User: The target is a DUF7684 domain-containing protein from Cytophagales.

Target sequence: MEGIINNRLVKLVEYSTENNWSDQLPNKDWLCILVANDMPRRYIDEVISKIIAKDVGYVCAIGNQAELAHDLVDEEISFRYAEIEKTYLPNHTIVTTWHNDYEDGIWFALLAADSEEFKIKEVVIFAMIDGHETKRVKACLEKKKMKSQI

Starting nanobody, numbered sequentially along the chain: QVQLQESGGGLVQPGGSLRLSCAASGFTVSTYSMGWFRQAPGKEREFVAASNSKRGTTNYADSVKGRFTISTDNAKNTVYLQMNSLNSGDTAVYYCAASVAHSSNLELESLYNYWGQGTQVTVSS

Predicted structure:
């Protein structure tokens, strides 16, 4: 699923243990909407590690694990900043937010979020949720896309 | 429609105190992140204080830490900035701001979606 909203390329990427989804991620000037429900922490940790490796600039967490996911991103950034061992951390600030509501979080990420260090050119909605919840996310995106064209 | 209206600015002597108020409408302050910024003449707007109401945490610029306190009154839907031990470096227009996002990065001006018109604070030299 792919489209343009607010002059940003928007696409949905789904977590899978069976493929290399990280190849679908941008490597600069991007924001990740991290959507997480009821996921074991180790899978969230994997996603965080890989999006940081791809120079994510902004992470907006939504879903019933939004606050946890946000905190895990902040903890990983802090760990890498203080780390003695060599682990990649981008030179720019990674801005992190969390939102209790899908609609509010998606609106913020697509239309309100802005960076002082780079122009957000791409938004990836990264889905760590079941197929039922993925349909709800897609419906929200279509609603926003229709409003932006009208 | 979200609106923010600051009040409580004025002229104060060095060492004095002042409390700014920010009345919010169109949203509930307990559900947003709230911040105060200030802009002195000829300077860029700078972060002063922020409150994450969901966590009850606050953050302050180093230059005001220990002297300023951000707080909220949910019944009045109002955010305050208590300013103590004021000095001439505190002279500025003070802006209340709100963000729909919760974040550990609330010092970043770009997070804030809604802004008041500002209130002038002048500390006489």
């Amino acid at each position: 699923m792919e489209g343009i909203i607010n002059n940003r390329l928007v696409k949905l990427v789904e977590y899978s243990t069976e493929n290399n989804w990280s190849d679908q991620l941008p490597n600069k000037d991007w924001l990740c909407i991290l959507v997480a429900n009821d996921m074991p922490r180790r899978y969230i940790d994997e996603v965080i590690s890989k999006i940081i490796a791809k120079d994510v600039g902004y992470v907006c967490a939504i879903g019933n694990q939004a606050e946890l996911a946000h905190d895990l991103v902040d903890e990983e950034i802090s760990f890498r900043y203080a780390e003695i061992e060599k682990t990649y951390l981008p030179n720019h600030t990674i801005v992190t937010t969390w939102h209790n509501d899908y609609e509010d979080g998606i609106w913020f990420a697509l239309l309100a979020a802005d960076s002082e260090e780079f122009k957000i050119k791409e938004v990836v909605i990264f889905a760590m949720i079941d197929g039922h919840e993925t349909k709800r996310v897609k419906a929200c995106l279509e609603k926003k896309k229709m409003k932006s064209q009208i | 429609q979200v609106q923010l209206q600051e009040s409580g600015g004025g002229l104060v002597q060095p060492g004095g105190s002042l409390r700014l108020s920010c009345a919010a409408s169109g949203f509930t302050v307990s559900t947003y992140s709230m911040g105060w910024f200030r802009q002195a003449p000829g300077k860029e707007r700078e972060f002063v204080a922020a409150s994450n109401s969901k966590r009850g945490t606050t953050n302050y610029a180093d230059s005001v830490k220990g002297r300023f306190t951000i707080s909220t009154d949910n019944a009045k839907n109002t955010v305050y900035l208590q300013m103590n031990s004021l000095n001439s470096g505190d002279t500025a227009v003070y802006y209340c701001a709100a963000s729909v996002a919760h974040s550990s990065n609330l010092e970043l001006e770009s997070l804030y979606n809604y802004w008041g018109q500002g209130t002038q604070v002048t500390v006489s030299s």

All structures and binding changes discussed here are computed predictions, not laboratory measurements.

Would you expect S99G with S103K to help this binder engage the target?

Model: No, the pair is predicted to hinder engagement severely. Binder S103 hydrogen-bonds to the backbone of target T96 and rests against T97, whereas lysine lies against target H70. G99 loses a faint contact with target F108. The binder shifts, and its S104 and N105 lose hydrogen bonds too. The starting design remains the reference.

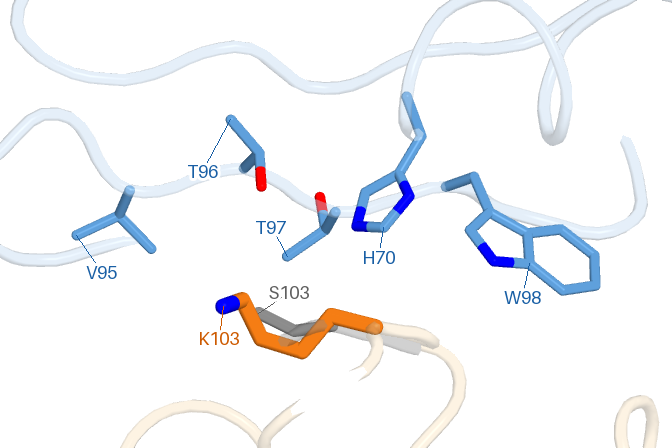
S103K near target H70, T96 and T97, with the old side chain gray, the new one orange and target residues blue. Each close-up shows one of several predicted models, with close polar atoms joined by dashes; the description keeps to bonds found in a majority of the models.

User: Will N105R with S110G let the binder engage the target more strongly?

Model: No, about as strongly in the prediction, so neither is kept. R105 only grazes target T93, giving up asparagine's contact with V95 and hydrogen bonds to T96. G110 loses serine's hydrogen bond to the backbone of target D114. Binder N113 gains contact with target F108, which may compensate, or those bonds may contribute little.

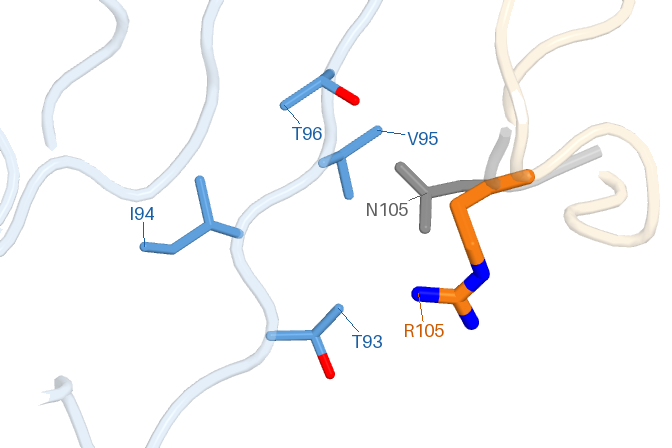
N105R beside target T93, V95 and T96.

User: If N105R and S110L were adopted, would they be worth keeping for binding purposes?

Model: Yes, predicted binding improves, and this variant becomes the reference. R105 again only brushes target T93, while L110 trades the hydrogen bond to target D114 for packing against S115 and E116. Only position 110 differs from the previous variant, so the advantage over it belongs to leucine, probably because it covers loop surface that glycine cannot reach.

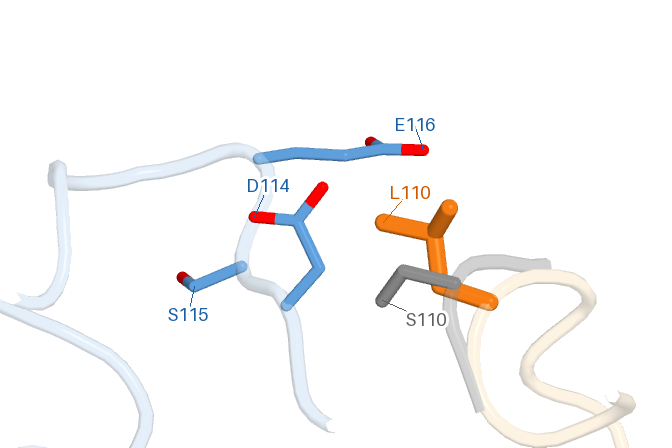
S110L beside target D114, S115 and E116.

User: Would V100R with N113G leave the nanobody binding any differently from the reference?

Model: No, predicted binding is essentially the same, and the reference stands. In it, binder V100 and N113 both lie against target W107 and F108. R100 keeps W107 and adds a salt bridge to target D104, while G113 makes no lasting contact. The new charge pair may offset the lost packing.

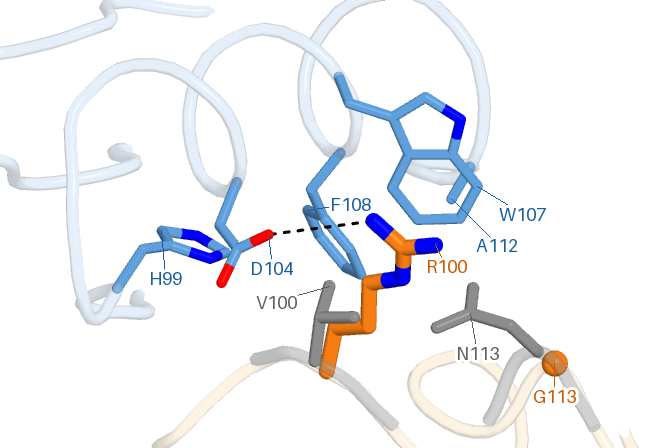
V100R and N113G near target D104, W107 and F108.

User: Should H102Y with S103I help the binder engage?

Model: No, they are expected to hinder it greatly, and both are dropped. In the reference, binder H102 lies against target W98 and pairs with it backbone to backbone, while S103 bonds to the backbone of target T96. The variant cannot be placed reliably, so its contacts are unknown. Losing serine's hydroxyl is one plausible cause.

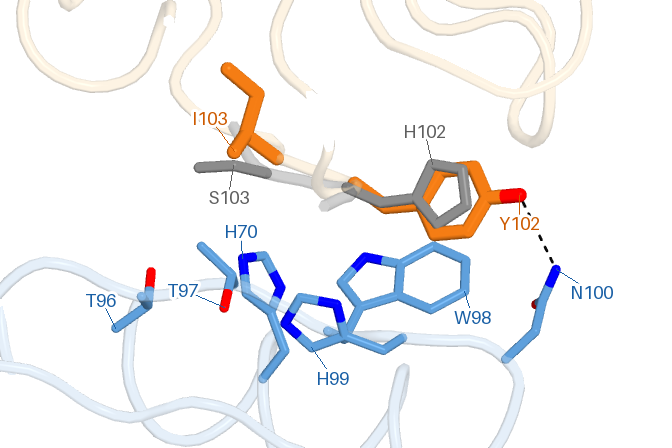
H102Y and S103I near target T96, T97 and W98.

User: Will N52Y with S103G make engagement stronger?

Model: No, it is predicted to be far weaker, so the reference stays. Binder N52, in CDR2, only skims target W98, whereas S103, in CDR3, supplies a hydrogen bond that glycine has no side chain to make. No trustworthy binding arrangement emerges, and either the missing hydroxyl or the bulky tyrosine could be responsible.

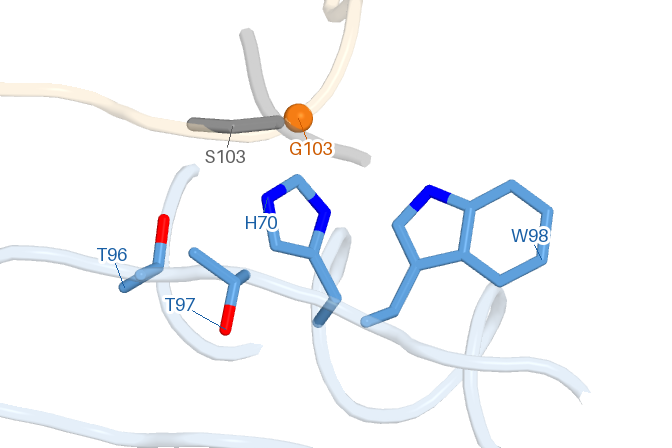
S103G near target H70, T96 and T97.

User: Would N52D and V100Y be worth keeping?

Model: No, predicted binding declines with them. D52 loses the slight contact with target W98. Y100 meets target W107 but no longer F108, and binder N113 loses its hold on W107. Tyrosine may be an awkward fit against this helix, though the new charge at binder position 52 could also matter.

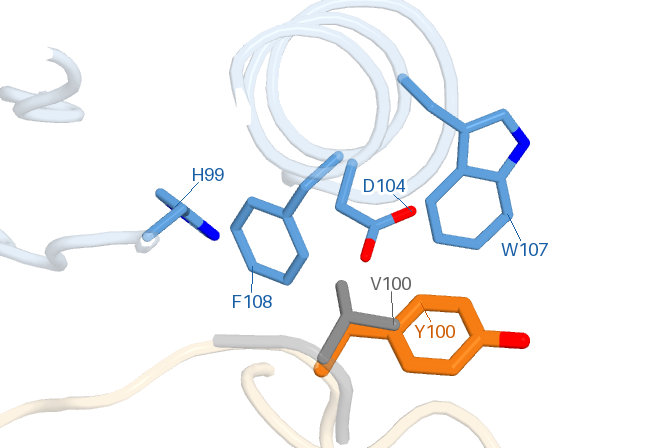
V100Y beside target D104, W107 and F108.

User: Would R55D with S99E make any difference to binding?

Model: Yes, modelled binding is much weaker, and neither is retained. Binder R55 forms salt bridges with target E67 and D71, while S99 lightly touches target F108. The variant has no dependable pose, but an aspartate facing that acidic helix would presumably turn attraction into repulsion. The contribution of S99E cannot be separated out.

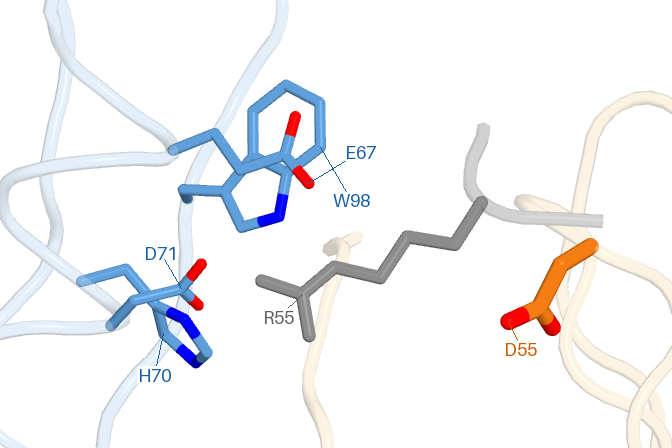
R55D near target E67, D71 and W98.

User: Would you expect E109R with N113H to help?

Model: Yes, the prediction is that they help, and both join the reference. Binder E109 has no stable partner, whereas arginine forms a salt bridge with target E116. H113 keeps asparagine's contacts with target W107 and F108 and also reaches A112. Complementary charge and the broader surface of a ring could each contribute.

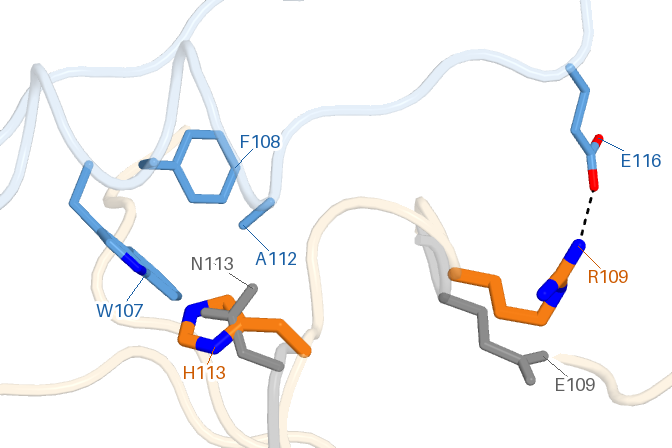
N113H and E109R with target W107, F108, A112 and E116.

User: Will K54Y with Y114T let the binder engage more strongly?

Model: Yes, more strongly according to the prediction, making this the new reference. Y54 retains lysine's contact with target W98 and extends to target N100. T114 gives up a marginal contact with target W107, and binder V100 now also meets target D104. An aromatic ring may suit the surface around the tryptophan, but neither mutation is tested alone.

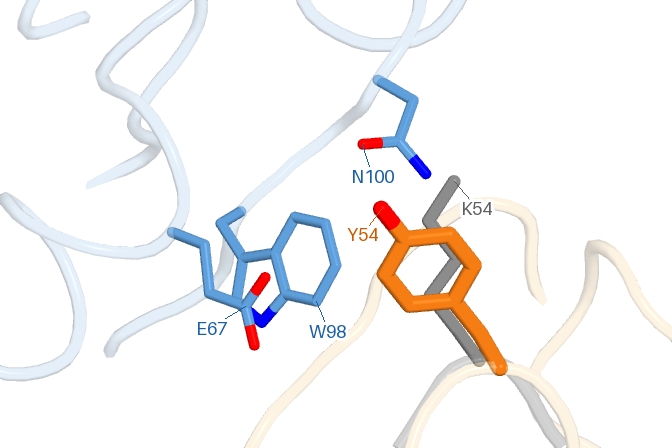
K54Y beside target E67, W98 and N100.

User: If R55F and L111I were adopted, would they be worth keeping?

Model: No, computed binding declines sharply. F55 lies against target E67 and W98 but cannot form arginine's salt bridges to E67 and D71. I111, like leucine, makes only glancing contacts around target Y58, T97 and F108. The lost positive charge is the likelier cause, which fits the variant containing R55D too.

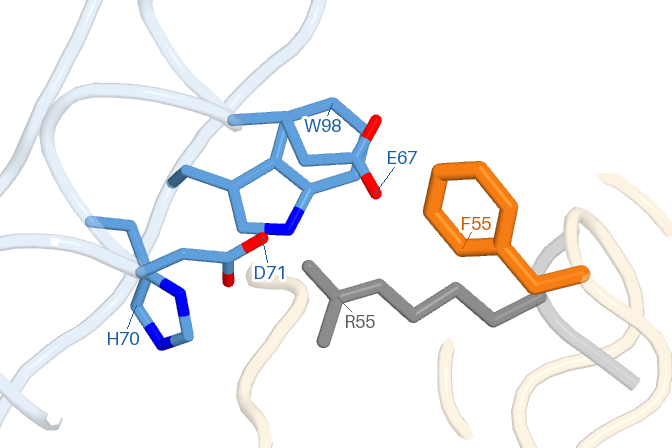
R55F near target E67, D71 and W98.

User: Would a variant with V100I and L110G bind any differently from the reference?

Model: Yes, it is predicted to bind more weakly and is set aside. I100 touches the same target residues as valine: D104, W107 and F108. Binder L110 covers target D114, S115 and E116, whereas glycine merely skims Y58, A112 and D114. Losing leucine's packing probably matters, even though binder R109 gains contact with target E116.

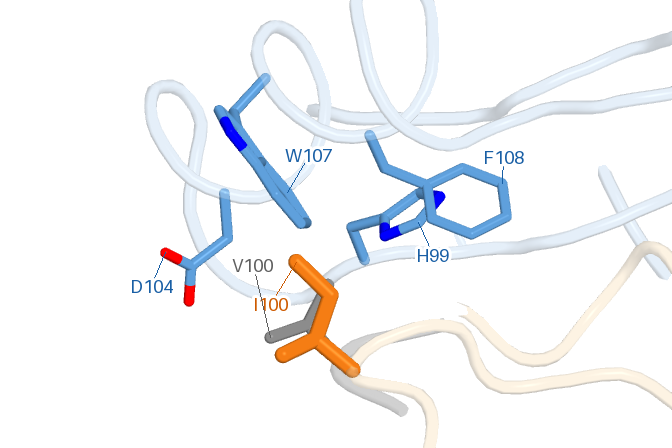
V100I beside target D104, W107 and F108.

User: Would you expect S103D with S104A to aid engagement?

Model: No, predicted engagement suffers badly, so the reference is unchanged. D103 hydrogen-bonds to target H70 instead of the T96 backbone and brings its negative charge close to target D74. A104 cannot make serine's hydrogen bond to D74, and binder L108 loses contact with target V95. Repulsion and lost hydrogen bonds probably combine.

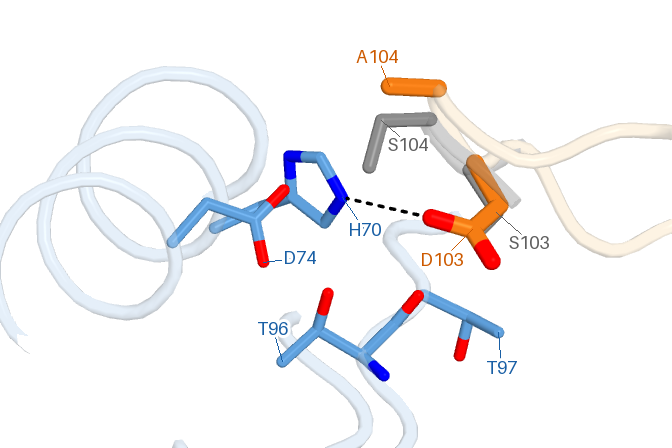
S103D and S104A near target H70, D74 and T96.

User: Will Y54F with L110F give a stronger hold on the target?

Model: No, a weaker one is predicted, and neither carries forward. F54 keeps target W98 and N100 and adds E67. F110 keeps target D114 and E116 but exchanges S115 for V95, which binder L108 stops packing against. The larger ring may displace L108, although removing the hydroxyl from binder Y54 could also be costly.

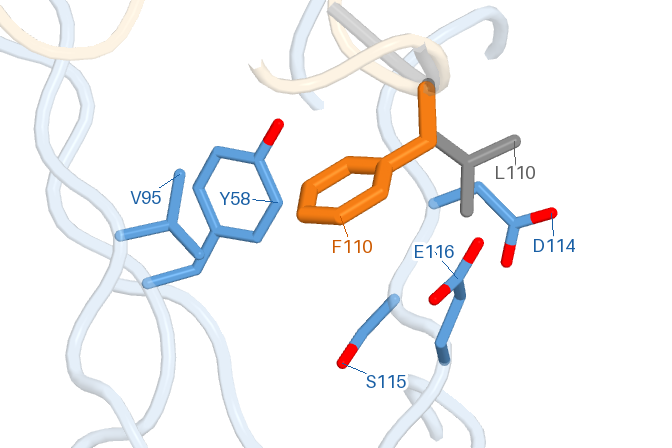
L110F among target V95, D114, S115 and E116.

User: Are V100E and R109A worth adopting for binding purposes?

Model: No, binding is expected to decline. E100 gains a hydrogen bond to target H99, but loses W107 and sits near the like charge of target D104. A109 gives up the salt bridge to target E116. Both mutations plausibly worsen the charge match with this acidic surface.

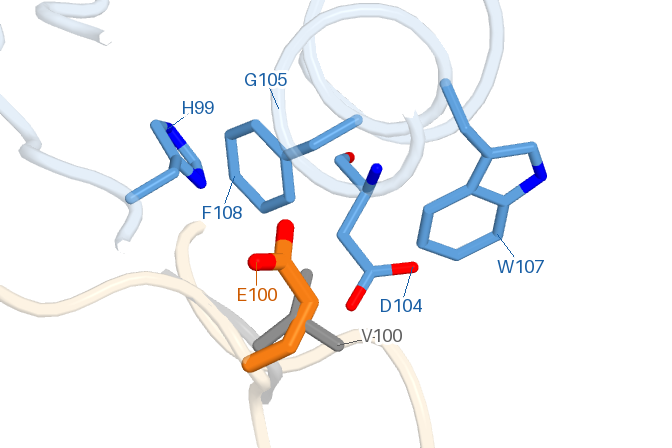
V100E near target H99, D104, W107 and F108.

User: Would V100L with H102Y change how strongly the nanobody binds?

Model: Yes, it binds more weakly in the prediction, so the reference holds. L100 still meets target D104, W107 and F108, and Y102 preserves both the packing and the backbone hydrogen bond with target W98. The contacts do not explain this decline.

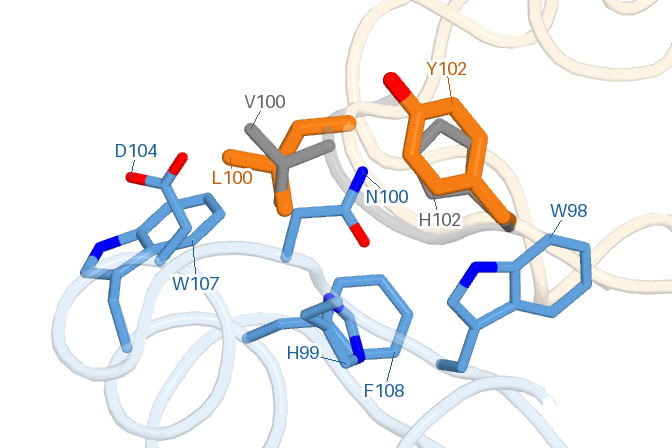
V100L and H102Y with target W98, D104, W107 and F108.

User: Would you expect V100F with A101Q to help the binder engage?

Model: No, a large loss of binding is predicted, and both are discarded. In the reference, binder V100 sits against target D104, W107 and F108, and A101 nestles against target T97 and F108. Two larger side chains may not fit here, but the variant's placement is too uncertain to confirm crowding.

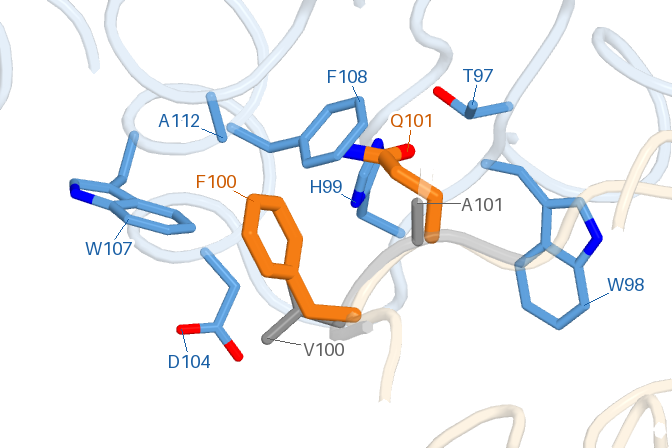
A101Q and V100F, with the variant laid onto the reference's pose, near target T97, W107 and F108.

User: Which design comes out best overall?

Model: The one carrying K54Y, N105R, E109R, S110L, N113H and Y114T. It is predicted to bind far better than the starting nanobody, and its interface is modelled with confidence.

Final sequence: QVQLQESGGGLVQPGGSLRLSCAASGFTVSTYSMGWFRQAPGKEREFVAASNSYRGTTNYADSVKGRFTISTDNAKNTVYLQMNSLNSGDTAVYYCAASVAHSSRLELRLLYHTWGQGTQVTVSS

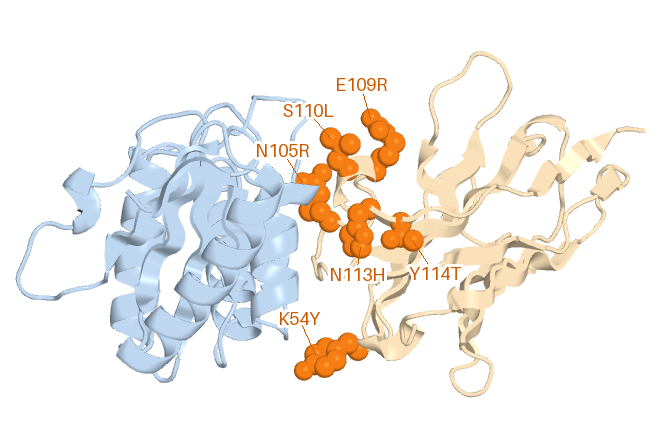
The whole final complex, with the target pale blue, the binder pale orange and side chains that differ from the start as orange spheres.

User: What does this target want from a binder?

Model: The predictions favor a CDR3 that follows the target strand from V95 to W98, with binder H102 pairing through its backbone, A101 staying small and L108 covering target V95. They favor serines at binder positions 103 and 104, bonding to the target's T96 backbone and D74. Every variant replacing S103 fares far worse, although each carries a second mutation.

Around that core, they favor positive charges opposite acidic residues: binder R55 for target E67 and D71, and binder R109 for target E116. The preferred packing comes from leucine at binder position 110 on the target's D114 to E116 loop, tyrosine at 54 beside target W98, and valine at 100 with histidine at 113 against target W107 and F108. No variant replacing V100 improves predicted binding, and only the one with arginine holds level.

With the caution that paired mutations blur the blame, the predictions argue against acidic side chains at binder positions 55, 100 and 103, against giving up salt bridges, and against aromatic rings at 100 or 110 or extra bulk at 101.